Engineer: Which surface of the target does this binder cover?

Analyst: Mostly a patch of strands, with nonpolar side chains in the middle and charged ones at the rim, on an 8-oxo-dGTP diphosphatase from Sphingomonadaceae. Every structure and outcome here is a model prediction, so experiments might show something different.

Engineer: The target sequence is: MLVVAAALIDTNNAILIQQCPKHKPLAGLWEFPGGKVEAGECCRVALCRELAEELGIRVEPGSLEEFSFVTGVTNDGKPLVLLLYCCRVWRGEVSAMDADALAWVPADQLTNYPLAPLDVPLAERLALLFR

The starting design, a 75-residue minibinder, is: SKKKKEEEEEEKIIKEIEEIVEVIVNRYPELKDDVAEAIAVLLKAGFDPQQIKDILKVIKDHPELLEQIKELFNQ

Each candidate is made from the incumbent, the best design so far, and compared with it. Take Q to K at position 75, where the binder's glutamine rests against the target's V73. Would it lose grip?

Analyst: Yes, its predicted grip loosens. The lysine finds no steady contact, so a charged tip seems a poorer fit beside that valine.

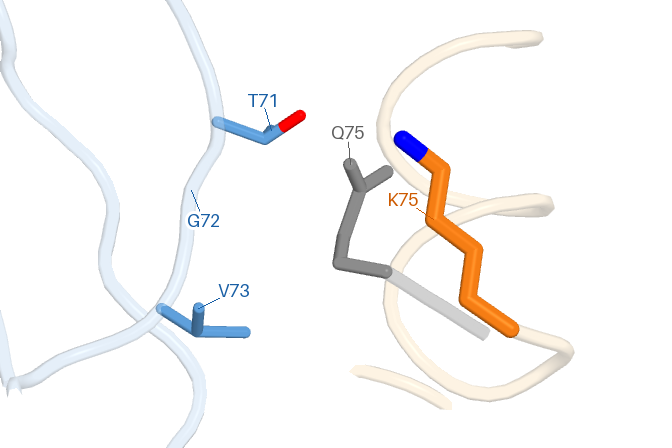
Q to K at position 75 near the target's T71, G72 and V73, with the old side chain gray, the new one orange and target residues blue. The close-ups each come from a single predicted structure, whose polar contacts are dashed; the text follows the consensus of the predictions, so the two can differ.

Engineer: Try K to L at position 57 with L to F at position 65. The lysine forms a salt bridge with the target's E66, near its like-charged R44, and the leucine touches its F69. What is the net effect?

Analyst: A predicted loss. L57 still touches E66 but cannot pair with its charge. F65 spreads to the target's S68 and R125, while the binder's I55 loses F69. Either swap could be responsible.

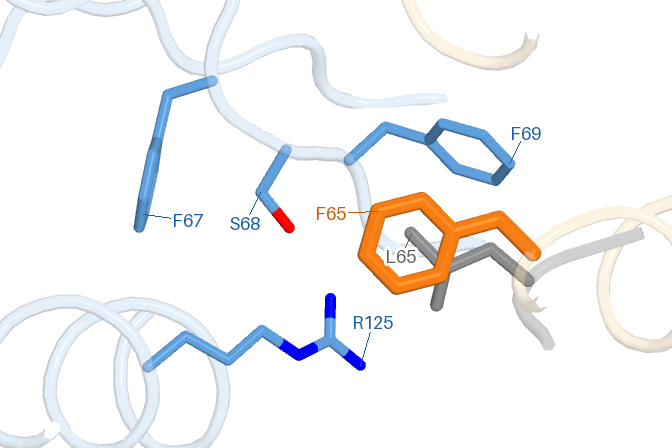
L to F at position 65, with the target's F67, S68, F69 and R125.

Engineer: Does K to R at position 57, the partner of the target's E66, make a stronger binder?

Analyst: No, an equivalent one in the predictions, so the incumbent stays. Arginine keeps both the salt bridge and the closeness to the target's R44.

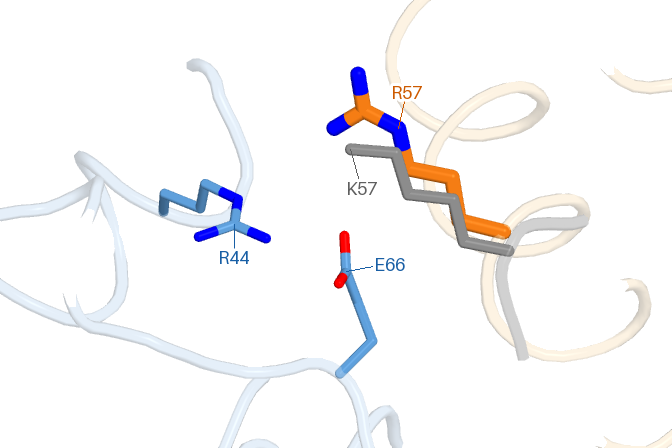
K to R at position 57, with the target's R44 and E66.

Engineer: The binder's I69 lies against the target's F69. Would I to M at position 69 compromise the hold?

Analyst: Yes, it is expected to. Methionine keeps F69 and also reaches the target's T71, but its flexible chain may fit less snugly than branched isoleucine.

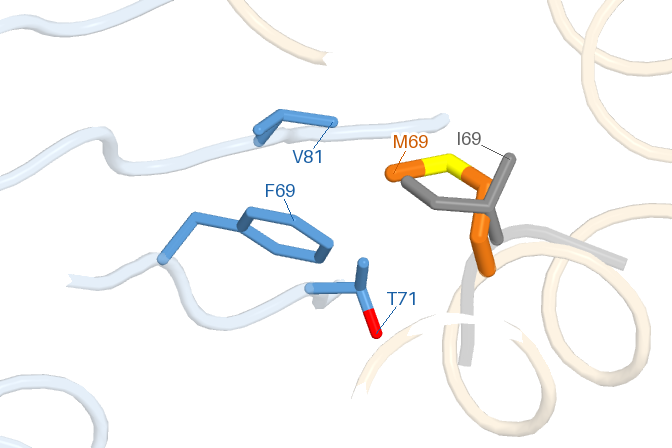
I to M at position 69, with the target's F69, T71 and V81.

Engineer: What follows from V to L at position 58 with L to F at position 65? The valine sits along the target's E66, F67, S68 and F69, and the leucine meets that same F69.

Analyst: Predicted binding becomes far weaker. L58 trades F67 for the target's L83, and F65 again reaches S68 and R125. The binder's K57 loses its salt bridge and its I55 loses F69, suggesting that the added bulk shifts the helix.

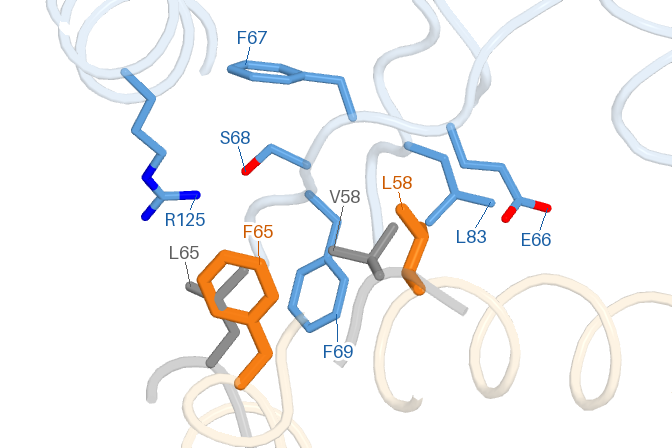
V to L at position 58 and L to F at position 65, with the target's E66 through F69, L83 and R125.

Engineer: Does K to G at position 57, replacing the lysine paired with the target's E66, disrupt association?

Analyst: Yes, modelled association suffers. Glycine hardly grazes E66, cannot form the salt bridge and may also destabilize the helix.

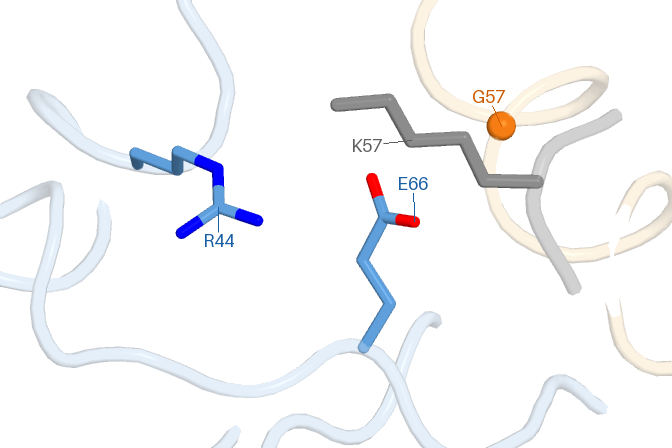
K to G at position 57, with the target's R44 and E66.

Engineer: The binder's I59 also touches the target's F69. Would I to A at position 59 cost grip?

Analyst: Yes, the computed grip loosens. Alanine makes no lasting contact, and the binder's I55 slips off F69 too. New hydrogen bonds elsewhere apparently cannot make up for uncovering that ring.

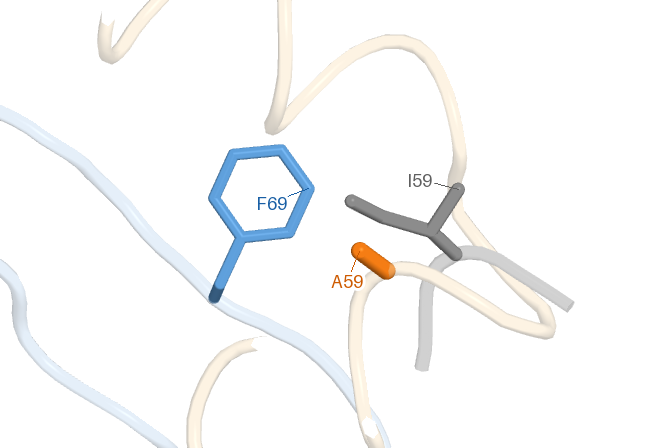
I to A at position 59, with the target's F69.

Engineer: The binder's D54 touches the target's C43 and lies near its E66, another negative charge. What is the net effect of D to I at position 54?

Analyst: A predicted gain, making this the incumbent. Isoleucine keeps C43 and adds the target's L83. It probably helps both by removing repulsion and by covering nonpolar surface.

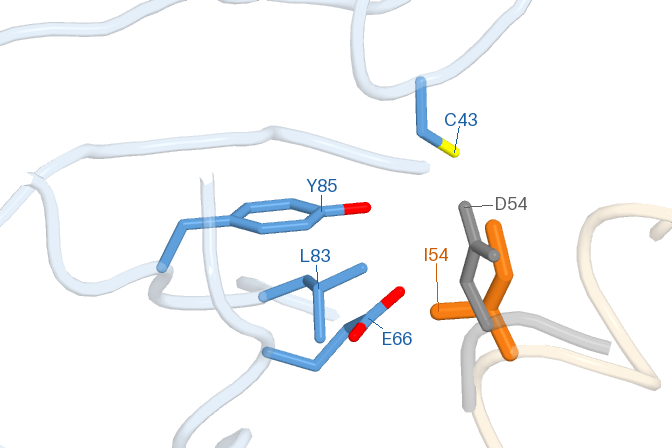
D to I at position 54, with the target's C43, E66, L83 and Y85.

Engineer: Now take I to V at position 54 with K to R at position 57. The isoleucine touches the target's C43 and L83, and the lysine pairs with its E66. Is that a stronger binder?

Analyst: Yes, it is predicted to be stronger, and both swaps carry forward in the new incumbent. V54 touches E66 and L83, while R57 keeps the salt bridge. Arginine alone was neutral earlier, which hints at the valine, but neither swap is isolated in this background.

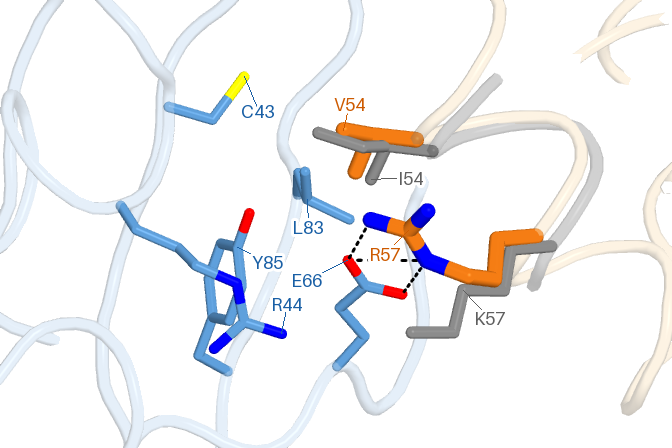
I to V at position 54 and K to R at position 57, with the target's C43, R44, E66, L83 and Y85.

Engineer: In this incumbent, the binder's H62 hydrogen-bonds to the backbone of the target's F67. Would H to R at position 62 compromise the hold?

Analyst: Unlikely; the predicted hold stays about the same, and histidine remains. Arginine preserves that bond and leans on the target's F67 and S68, to no evident benefit.

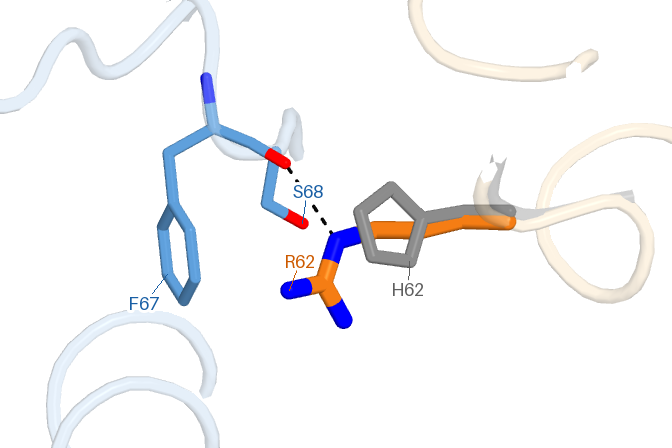
H to R at position 62, with the target's F67 and S68.

Engineer: The binder's F47 nestles against the target's M1, L2 and V81. What consequence does F to Y at position 47 have?

Analyst: Computed binding weakens. Tyrosine keeps those neighbours and hydrogen-bonds to M1's backbone. However, the binder's A45 leaves the target's P79, and its Q75 loses a hydrogen bond to the target's T71 and contact with G72. Accommodating the hydroxyl may displace this end of the interface.

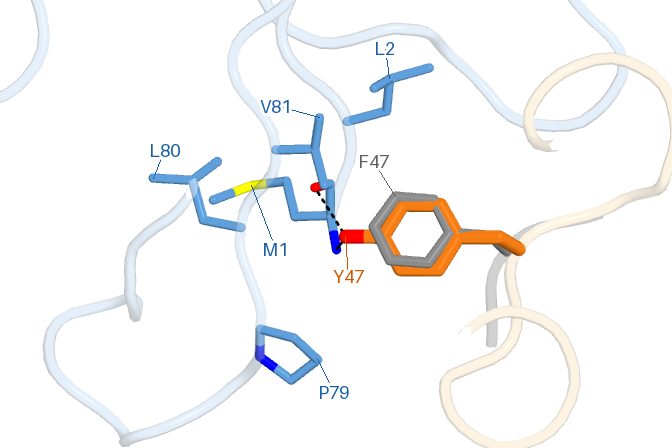
F to Y at position 47, with the target's M1, L2, P79, L80 and V81.

Engineer: Does L to I at position 65, where leucine meets the target's F69, disrupt association?

Analyst: Yes, severely in the predictions. No reliable bound arrangement emerges, so there are no contacts to explain it. Branching nearer the backbone might disturb the helix or its fit.

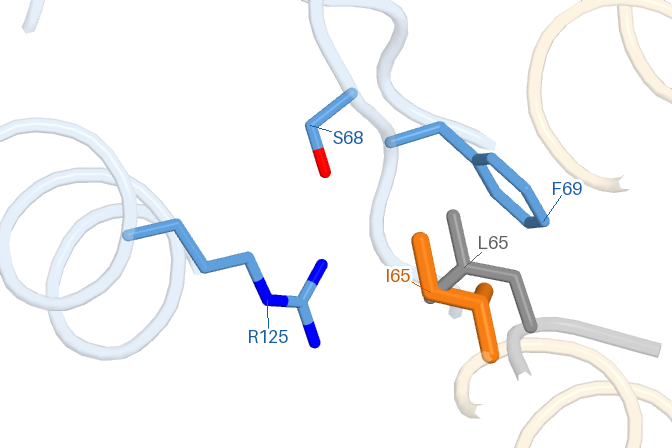
L to I at position 65, with the target's S68, F69 and R125.

Engineer: The binder's V58 now rests on the target's S68 and F69. With V to H at position 58, would it lose grip?

Analyst: Yes, its predicted grip loosens greatly. Histidine adds contact with the target's E66, but the binder's V54 loses both E66 and L83. The bigger, polar ring probably crowds out its neighbour.

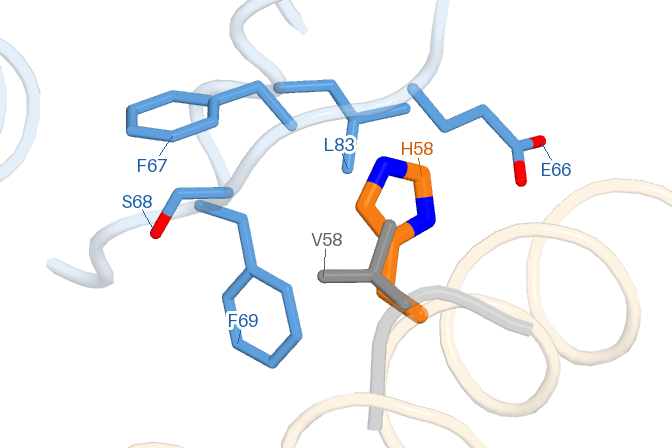
V to H at position 58, with the target's E66 through F69 and L83.

Engineer: What is the net effect of F to Y at position 47 with L to F at position 72? The phenylalanine touches the target's M1, L2 and V81, and the leucine its T71 and P79.

Analyst: A modelled loss. F72 adds the target's G72, but Y47 brings the same bond and lost contacts as before. The second swap offers no rescue, and its own effect is unclear.

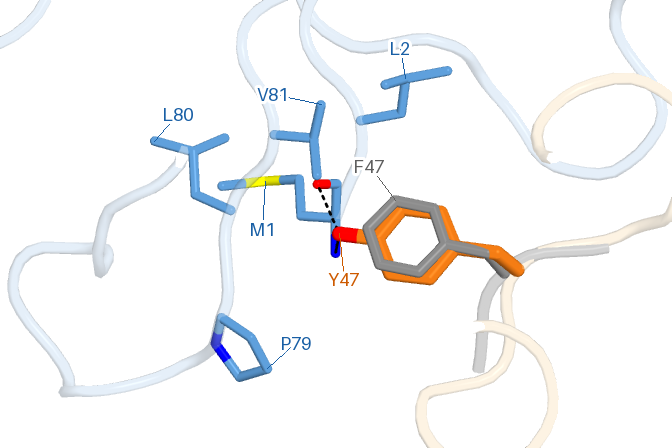
F to Y at position 47, with the target's M1, L2, P79, L80 and V81.

Engineer: The binder's D61 has no steady target contact. Does D to K at position 61 give a stronger binder?

Analyst: No, predicted binding is equivalent, and the incumbent stands. Lysine hydrogen-bonds to the backbone of the target's E66, but such a bond may merely replace one to water.

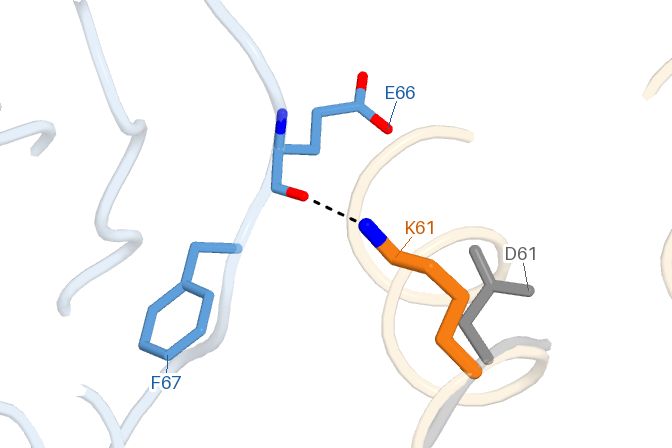
D to K at position 61, with the target's E66 and F67.

Engineer: Would F to Y at position 47 with V to G at position 54 compromise the hold? The phenylalanine contacts the target's M1, L2 and V81, and the valine its E66 and L83.

Analyst: Yes, the predicted hold is far weaker. Y47 behaves as before, and G54 scarcely reaches either partner. The loss exceeds that with tyrosine alone, suggesting that position 54 needs a side chain to fill the space.

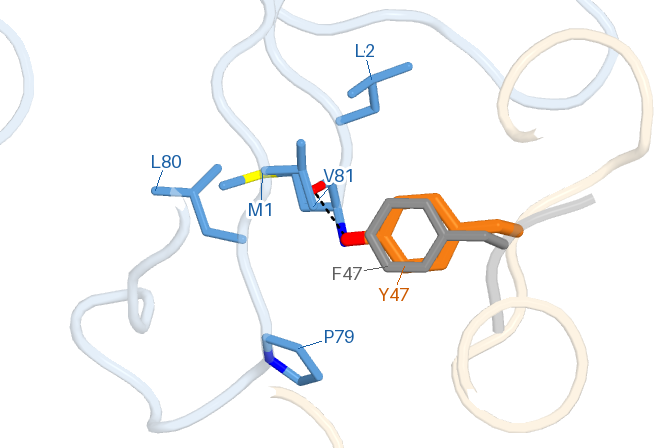
F to Y at position 47, with the target's M1, L2, P79, L80 and V81.

Engineer: What follows from F to Y at position 47, beside the target's M1, L2 and V81, with Q to E at position 68? That glutamine hydrogen-bonds to the backbone of the target's T71.

Analyst: Binding is expected to weaken. E68 hydrogen-bonds to T71 and forms a salt bridge with the target's R125, and Y47 bonds to M1. Yet the binder's Q75 again loses its T71 bond and G72 contact, so the new charge pair apparently cannot offset the tyrosine.

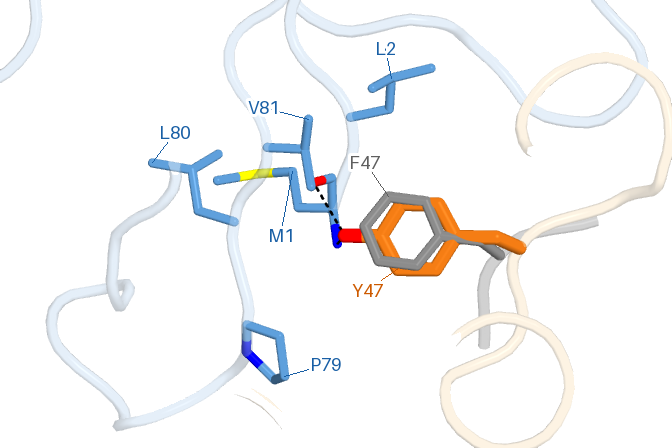
F to Y at position 47, with the target's M1, L2, P79, L80 and V81.

Engineer: Does V to M at position 58, against the target's S68 and F69, disrupt association?

Analyst: Yes, modelled association weakens, though less than with histidine. Methionine reaches the target's E66 and L83, while the binder's V54 loses both. Again, a larger residue seems to displace its neighbour.

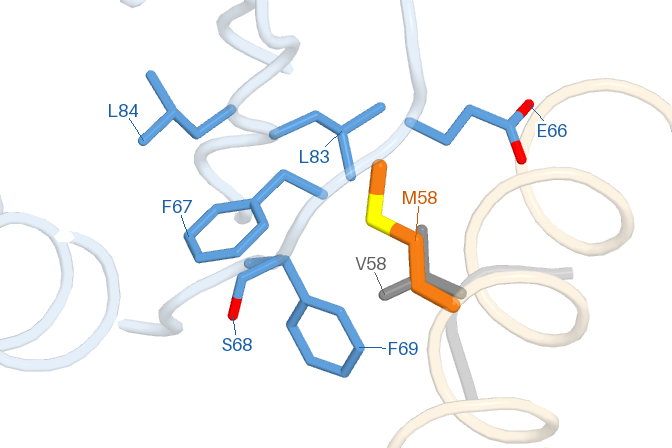
V to M at position 58, with the target's E66 through F69, L83 and L84.

Engineer: The binder's E22, in its first helix, makes no steady target contact. Would E to D at position 22 loosen the grip?

Analyst: No, the predicted grip stays about the same, and the swap is not kept. Aspartate has the same charge and likewise stays clear of the target.

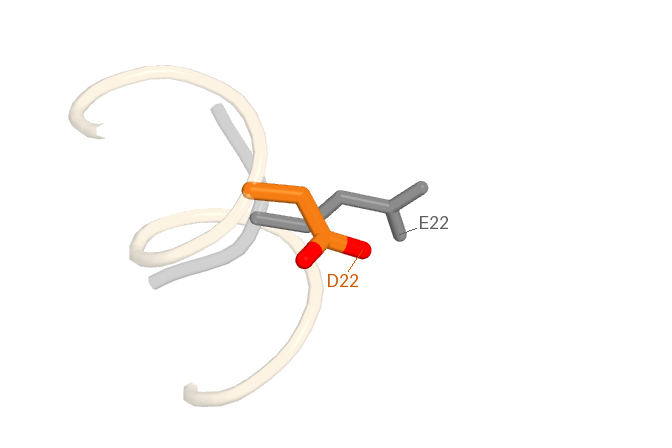
E to D at position 22, with no target residue close enough to draw.

Engineer: Which design is best overall?

Analyst: The one with D to V at position 54 and K to R at position 57. It is predicted to bind far better than the start, with a confidently modelled interface. Its sequence is: SKKKKEEEEEEKIIKEIEEIVEVIVNRYPELKDDVAEAIAVLLKAGFDPQQIKVILRVIKDHPELLEQIKELFNQ

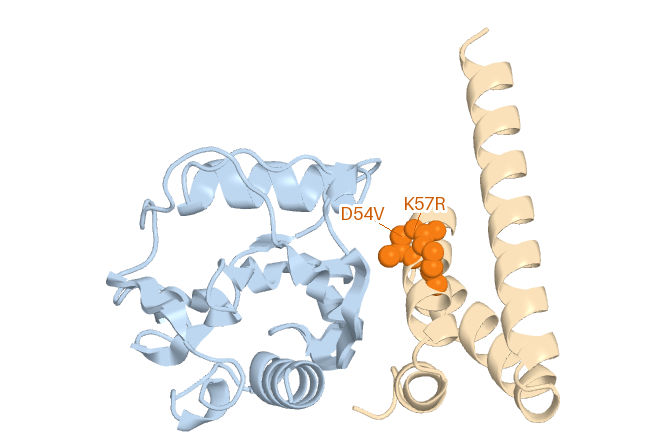
The final complex, with the target pale blue, the binder pale orange and side chains that differ from the start as orange spheres.

Engineer: So what does this target want from a binder?

Analyst: The predictions favor a close-fitting nonpolar cluster around the target's F69, supplied by the binder's I55, V58, I59, L65 and I69. Shape appears to matter: valine is preferred over larger residues at position 58, leucine at 65 and isoleucine at 59 and 69.

They also favor a compact nonpolar side chain at binder position 54, facing the target's L83, and lysine or arginine at 57 to pair with its E66. At the other end, they favor phenylalanine at 47 against the target's M1, L2 and V81, and glutamine over lysine at 75.

They disfavor an acid at 54, tyrosine at 47, and trimming positions 54, 57 or 59 to glycine or alanine. An added contact or hydrogen bond is a poor reason to keep a swap, especially when its neighbours lose theirs.